A tryptophan on a strand of the target, an acetyltransferase from Paenibacillus, lay among several side chains from the third CDR of the starting nanobody. A second tryptophan, in a target loop, faced the other two CDRs. No binder described here was ever made or assayed, and all structures and binding effects are predictions.

Target: MEGISPEFQQRFSTFGPGSLIVLKTDINCPEKVAIGRNVLIQENSWFTVVHPGKEEPPAISIGDGCSCSRNLIITAANSVTLEDNVIVGPDVYIADTNHQYRQIGIPIRDQWITTASHQVRIGAGSELGAHCVVVGNVTIGKGCRVTPNSVVTRDLPDYCIAAGNPARVVNVYDPEAGVWQLPGEG

Starting nanobody: QVQLVESGGGLVQPGGSLRLSCAASGFTSSFFAAGWYRQAPGKQRELVARFIAGEDIDYADSVKGRFTISGDNAKNTVYLQMNSLKPEDTAVYYCNAVIPSSERPGALREYWGQGTQVTVSS

Structure prediction before any mutation:
């Protein structure tokens, strides 16, 4: 597997030791991308930073030990963060953006994208299954498993399993009881 | 082939006005984001104005209140209205846009224009 060149790596805000981004890749603004240590990103990744002249912090941050499979798309207008040890399945789409839709009589393609305070953060140790979509203003907690083909548009708590379109919590860890439980009984 | 074409640059006296235009050709979708950057001789390229959503307009401090960015998505065109021009605004002005990729469904691609000269002098 051939990775991006050392010269291209030097353009990144951070490119930690032991990390590999497999070719081919499309990254428009590596200066706004931070890659931690021991990160693997498999082929056909496509990272778009929407505001290339925007100041710090990095628009895309991928924490130590993350493993991302093929065909990952990340679009960041403000901030997309994968915390440490996140696993991303193939064909996942992550964006902190959406088009406006509320202006009646104007086609959605002509409505501006709302990104003001949006961000996506995926908590440490979580897993996104194949073909997942995470879009909008979303925090996924630590230790979550999002099953394949799920569409996450709302926050998920720590230590949960979520599924569906839109994704719903289908199981959650109860720290007081020390067990995993179905949501919503109380 | 997507191309960004700037127009509207030129020579103007201090205090004057110019309106820059940037039209995307070779593609009919709307801008995801667009903006203007400038580069004076011997200086780094700097942001002038940029938007992604109507409320998320970033202006450089040096142009706030004098420059206005606007867009017409139906025409795939972005504008920069420059008023109260000063000699320090002299630069090559570049259009930047982010537009849906024809190569990868769901992805976006960044483009730069060739630049248009703005010169403010008496």
């Amino acid at each position: 597997m051939e990775g991006i060149s050392p010269e291209f790596q030097q353009r990144f805000s951070t490119f930690g030791p032991g990390s590999l981004i497999v070719l081919k890749t499309d990254i428009n603004c590596p200066e706004k991308v931070a890659i931690g240590r021991n990160v693997l990103i498999q082929e056909n990744s496509w990272f778009t930073v929407v505001h290339p002249g925007k100041e710090e912090p990095p628009a895309i941050s991928i924490g130590d030990g993350c493993s991302c499979s093929r065909n990952l798309i990340i679009t960041a207008a403000n901030s997309v963060t994968l915390e440490d040890n996140v696993i991303v399945g193939p064909d996942v789409y992550i964006a902190d953006t959406n088009h406006q839709y509320r202006q009646i009589g104007i086609p959605i393609r002509d409505q501006w994208i709302t990104t003001a305070s949006h961000q996506v953060r995926i908590g440490a140790g979580s897993e996104l299954g194949a073909h997942c979509v995470v879009v909008g203003n979303v925090t996924i907690g630590k230790g979550c498993r999002v099953t394949p083909n799920s569409v996450v548009t709302r926050d998920l708590p720590d230590y949960c399993i979520a599924a569906g379109n839109p994704a719903r919590v289908v199981n959650v860890y109860d720290p007081e009881a020390g067990v995993w439980q179905l949501p919503g009984e109380g | 082939q997507v191309q960004l074409v700037e127009s509207g640059g030129g020579l103007v006296q201090p205090g004057g006005s110019l309106r820059l235009s940037c039209a995307a050709s070779g593609f009919t979708s709307s801008f995801f984001a667009a903006g203007w950057y400038r580069q004076a001789p011997g200086k780094q390229r700097e942001l002038v104005a940029r938007f992604i959503a109507g409320e998320d307009i970033d202006y450089a401090d040096s142009v706030k209140g004098r420059f206005t960015i606007s867009g017409d998505n139906a025409k795939n065109t972005v504008y920069l209205q420059m008023n109260s021009l000063k000699p320090e605004d002299t630069a090559v002005y570049y259009c930047n846009a982010v537009i849906p990729s024809s190569e990868r469904p769901g992805a976006l691609r960044e483009y730069w224009g060739q630049g248009t000269q703005v010169t403010v002098s008496s």

Numbering runs sequentially along each chain rather than following an antibody scheme. Substitutions always refer to the binder.

## Design 1: F32W

The predicted effect of F32W on binding, judged against the starting nanobody, was an improvement. In CDR1, the phenylalanine had packed against the target's V50, T75, T97 and I113. Tryptophan kept the last two and traded the others for N98 and H99, while the binder's A34 picked up the target's W112. The larger ring probably bridged these loop residues better. This became the running best.

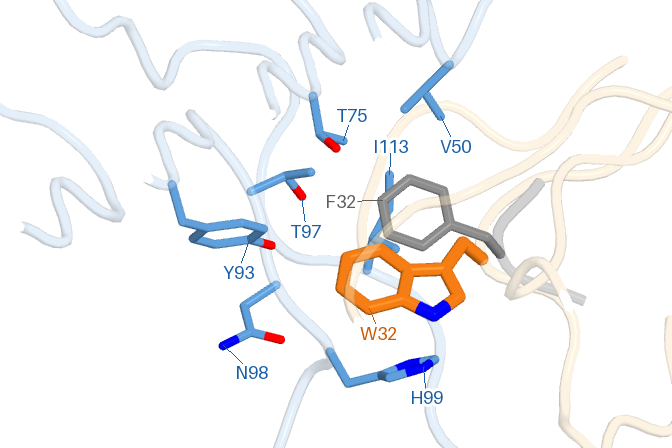
F32W near the target's T97, N98, H99 and I113, with the old side chain gray, the new one orange and target residues blue. Here and below, any dashes link polar atoms that lie close in one sampled model; the text counts only contacts that most of the models share.

## Design 2: A33S, A53S, V98I

For binding, A33S, A53S and V98I together were predicted to be beneficial. In CDR1, serine turned a glancing contact with the target's V50 into packing and a hydrogen bond to its backbone. In CDR3, isoleucine packed on V50 as valine had, while in CDR2, S53 lost the alanine's packing on the target's T114 and T115. No one substitution could be credited, and all three were carried forward.

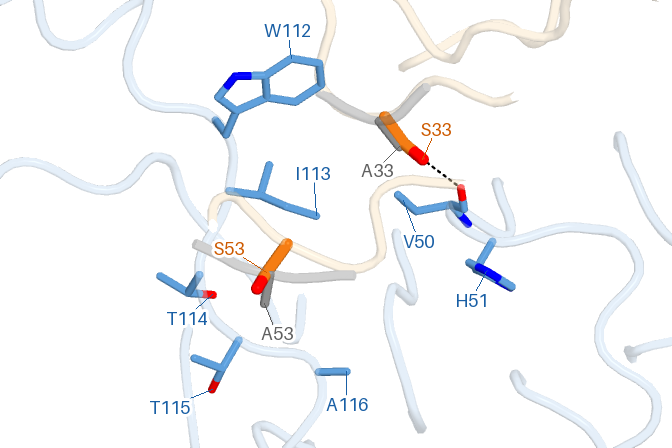
A33S and A53S beside the target's V50, H51, I113 and T115.

## Design 3: W32H, S53V, L108T

Were the binder to take on W32H, S53V and L108T, the expected result would be a large loss of binding. No reliable pose emerged. Histidine offered less surface than the tryptophan lying on the target's T97, H99 and I113, and threonine shortened a CDR3 leucine that had reached the target's T48 and T75. Either change, or the branched valine at 53, could have mattered.

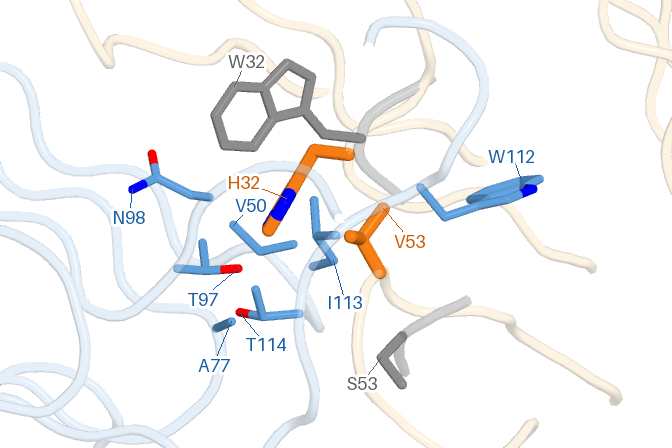
W32H and S53V overlaid on the earlier pose, near the target's T97, W112 and I113.

## Design 4: N96M, E110D

Under N96M and E110D, predicted affinity went up. At the start of CDR3, methionine packed on the target's P52, which asparagine had only grazed, a sensible pairing of nonpolar surfaces. The shorter aspartate gave up P52 but kept its hydrogen bond to the target's N28.

In CDR1, S30 gained hydrogen bonds to the target's R109 and D110, and W32 formed a main-chain bond with the target's I113. Meanwhile W32 left the target's T97, and S33 lost its hold on V50. The two substitutions, whose shares could not be separated, entered the running best.

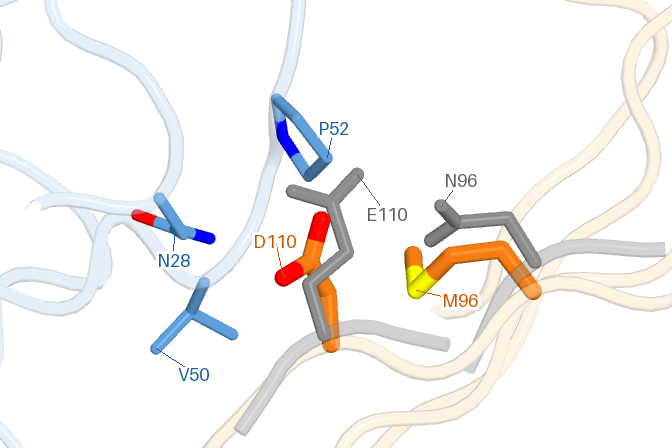
N96M and E110D with the target's N28, V50 and P52.

## Design 5: R104H, G106I

The model suggested that R104H with G106I left affinity far lower than before, and it could not place the binder with confidence. In CDR3, R104 had hydrogen-bonded to the backbone of the target's N44 and N71 and packed on W46, N71 and I73. Histidine probably lacked that reach, and isoleucine added bulk where glycine had skimmed the target's I73 and Y93.

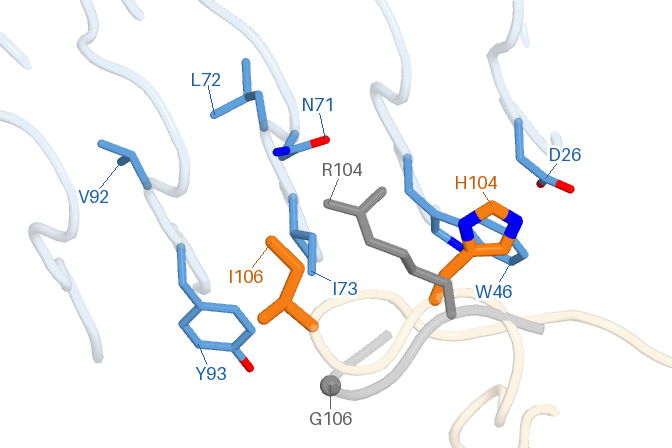
R104H and G106I overlaid on the earlier pose, near the target's W46, N71, I73 and Y93.

## Design 6: W32F, S33G, D110E

The computed effect of W32F, S33G and D110E, judged against the running best, was a large reduction in binding, with no dependable pose. Two of these restored starting residues, shrinking the ring on the target's N98, H99 and I113 and lengthening the acid at its N28. Both had been compatible with a pose before, so the glycine, perhaps by loosening CDR1, or the combination may have been responsible.

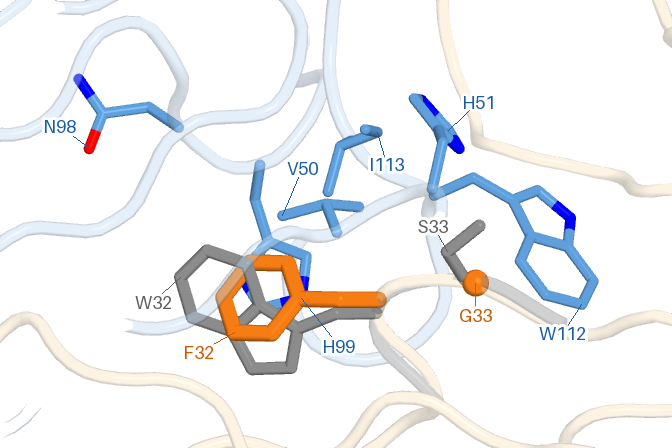
W32F and S33G overlaid on the earlier pose, near the target's V50, H99 and I113.

## Design 7: S29F, R104F

For binding, S29F and R104F were predicted to be severely detrimental, and the complex was left uncertain. In CDR1, S29 had only brushed the target's R109. Phenylalanine at 104 had no way to replace the arginine's hydrogen bonds to the target's N44 and N71, which seemed the more obvious cost.

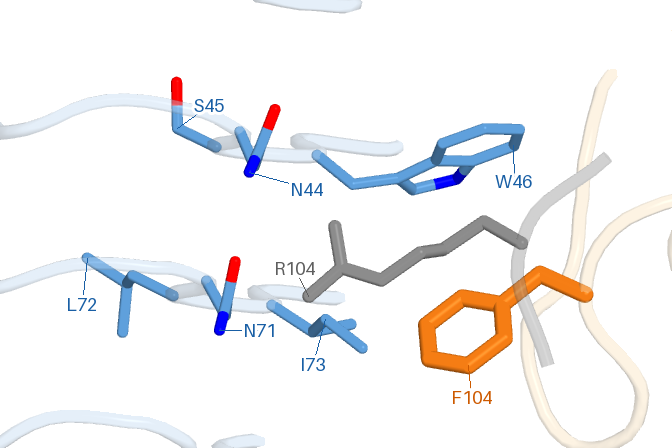
R104F beside the target's N44, W46, N71 and I73.

## Design 8: R50S, I52L

With R50S and I52L in CDR2, the expected result was essentially no change in binding. Serine still packed on the target's H51. Leucine kept the isoleucine's contacts with the target's H51 and A116 and added packing and a main-chain bond with I113. However, the binder's W32 lost its own bond to I113, and A34 left the target's W112. Gains and losses apparently cancelled, and the running best stayed.

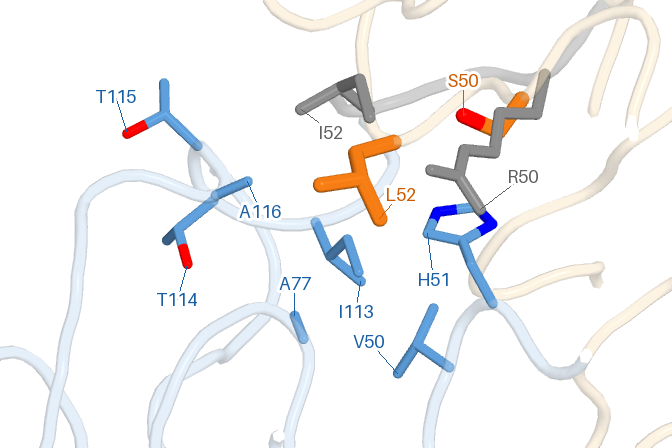
R50S and I52L near the target's H51, I113 and A116.

## Design 9: S53M

Under S53M, predicted affinity went down. Serine had lightly touched the target loop from W112 to T115, whereas methionine packed on W112. The added contact did not explain the decline, although a long side chain may have been awkward so near the loop.

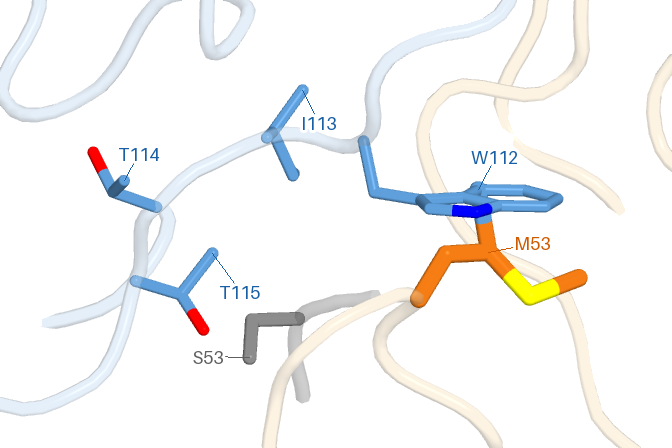
S53M against the target's W112, I113, T114 and T115.

## Design 10: F31V, A34V, G106L

The model suggested that F31V, A34V and G106L left affinity much lower, with no convincing pose. In CDR1, F31 and A34 had both packed on the target's W112, so shrinking one and enlarging the other may have spoiled that fit. Leucine could also have crowded the target's I73 and Y93.

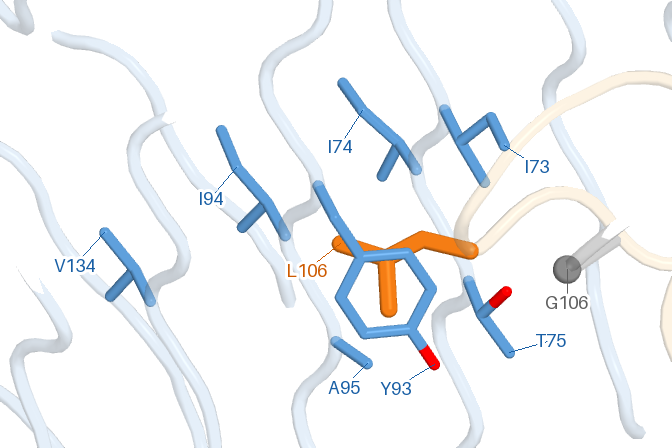
G106L overlaid on the earlier pose, near the target's I73 and Y93.

## Design 11: G54F, R104P, L108M

The predicted effect of G54F, R104P and L108M on binding was a steep reduction. In CDR2, phenylalanine gained packing on the target's W112, while methionine kept the leucine's contacts and added the target's T75. Proline still touched the target's W46 and I73 but lost the hydrogen bonds to N44 and N71, and the neighboring E103 came off W46. The extra packing apparently could not offset these losses.

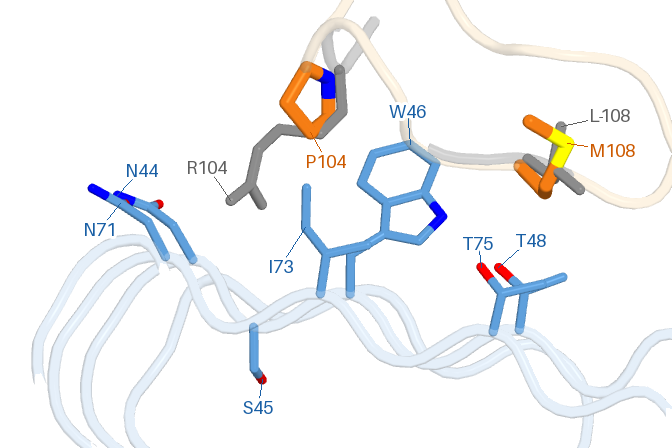
R104P and L108M with the target's N44, W46, T48, N71 and T75.

## Design 12: R50Q, R104F

For binding, R50Q with R104F was predicted to be strongly detrimental, and no trustworthy pose was found. R50, which packed on the target's H51, had proved replaceable in design 8, albeit by serine and alongside I52L. Suspicion therefore fell mainly on losing R104 and its backbone partners on the target.

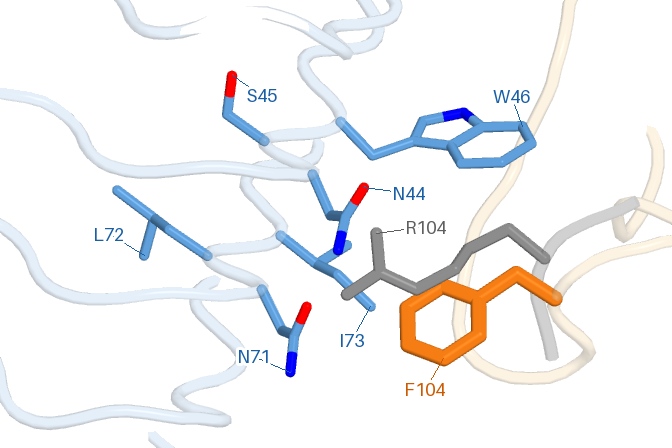
R104F among the target's N44, S45, W46 and N71.

## Design 13: S30W, S53F, G106L

Had the binder taken on S30W, S53F and G106L, the expected result would have been a major loss of binding. Its placement was unresolved. All three put bulk where a small residue had faced the target, and S30W also removed the hydroxyl available to the target's R109 and D110.

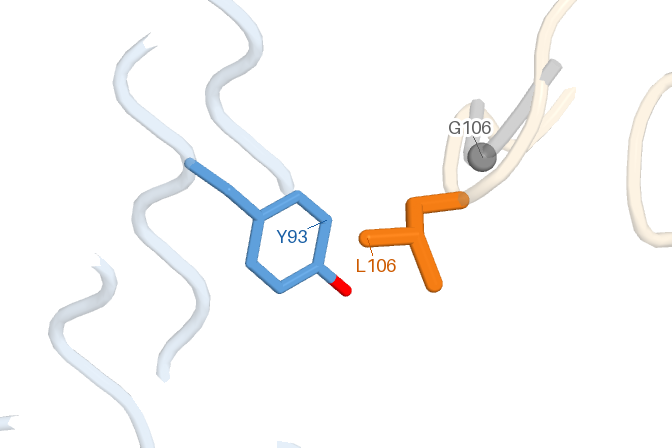
G106L overlaid on the earlier pose, beside the target's Y93.

## Design 14: F51K, S101F, R109W

Under F51K, S101F and R109W, computed affinity fell sharply, leaving no credible pose. Lysine put a charge where a CDR2 ring had packed on the target's W112. The other two introduced large rings at CDR3 positions already touching the target's W46, and R109W removed the acid-binding group that had formed a salt bridge with its D26. Any of these could have contributed.

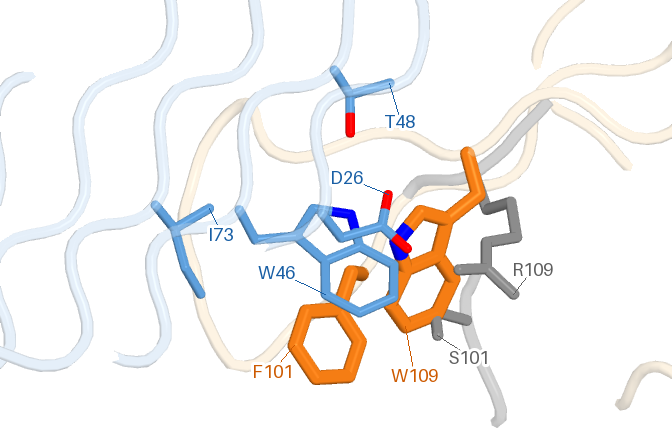
S101F and R109W overlaid on the earlier pose, near the target's D26 and W46.

## Design 15: S33F, E103W, D110E

The model suggested that S33F, E103W and D110E left affinity far below the running best, without a well-defined pose. Removing E103 should have eased repulsion from the target's D26, but tryptophan may have been too large beside W46. Phenylalanine may likewise have crowded the target's V50, H51 and W112, and glutamate lengthened the side chain bonded to its N28.

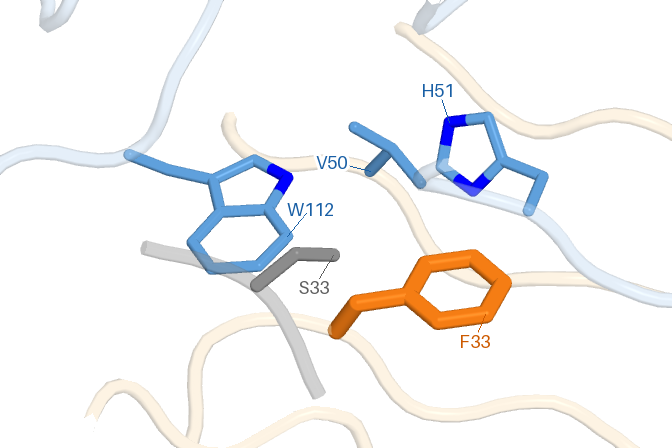
S33F near the target's V50, H51 and W112.

## Design 16: F51M, L108R

The modelled effect of F51M and L108R on binding was a reduction. Methionine still packed on the target's W112. Arginine preserved the main-chain hydrogen bonds to the target's W46 and T48 but lost the leucine's packing on T48, suggesting that a nonpolar side chain suited this spot. The binder's S30 also lost hydrogen bonds to the target's R109 and D110.

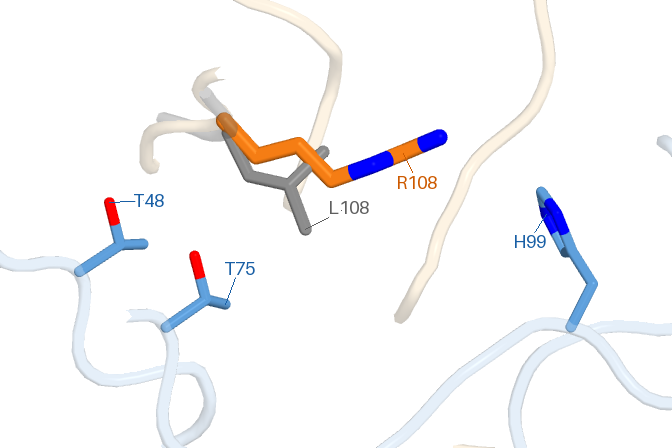
L108R with the target's T48, T75 and H99.

## Design 17: R104E

For binding, R104E alone was predicted to be detrimental. Glutamate retained packing on the target's W46 but lost N71, I73 and both backbone hydrogen bonds. A carboxylate cannot donate to backbone carbonyls as arginine can, a likely reason for the decline.

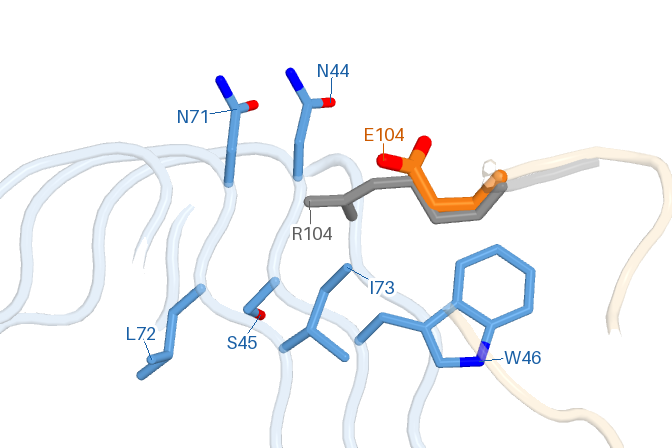
R104E beside the target's N44, W46, N71 and I73.

## What the target wants

The best overall was design 4, which carried F32W, A33S, A53S, N96M, V98I and E110D. Its modelled interface was confident, and it was predicted to bind far better than the starting nanobody.

Final sequence: QVQLVESGGGLVQPGGSLRLSCAASGFTSSFWSAGWYRQAPGKQRELVARFISGEDIDYADSVKGRFTISGDNAKNTVYLQMNSLKPEDTAVYYCMAIIPSSERPGALRDYWGQGTQVTVSS

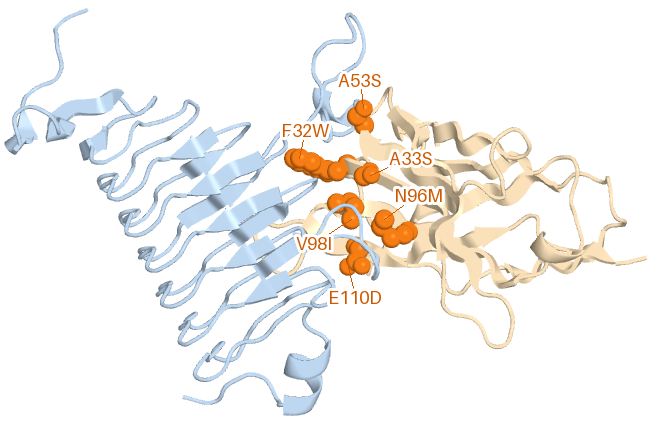
The final complex, with the target pale blue, the binder pale orange and side chains changed from the start as orange spheres.

The predictions favored a binder that held both target tryptophans. Around W46, they favored arginine at binder position 104, long enough to donate hydrogen bonds to the target's N44 and N71 backbone; every design replacing it fared worse. With less direct evidence, they supported leucine at 108 on the target's T48, arginine at 109 paired with its D26, and aspartate at 110 bonded to its N28.

Around the target's W112, they favored tryptophan at binder position 32, spanning the target's N98, H99 and I113. The best design also set phenylalanines at 31 and 51 against W112, serine at 30 against the target's R109 and D110, and nonpolar side chains at 96 and 98 against its P52 and V50. Binder positions 50 and 52 tolerated a paired change.

The predictions argued against enlarging the serine at binder position 53 and, more tentatively because those substitutions came in groups, against bulk at 30, 33 and 106. Extra packing was not favored when it came at the cost of hydrogen bonds to the target's backbone.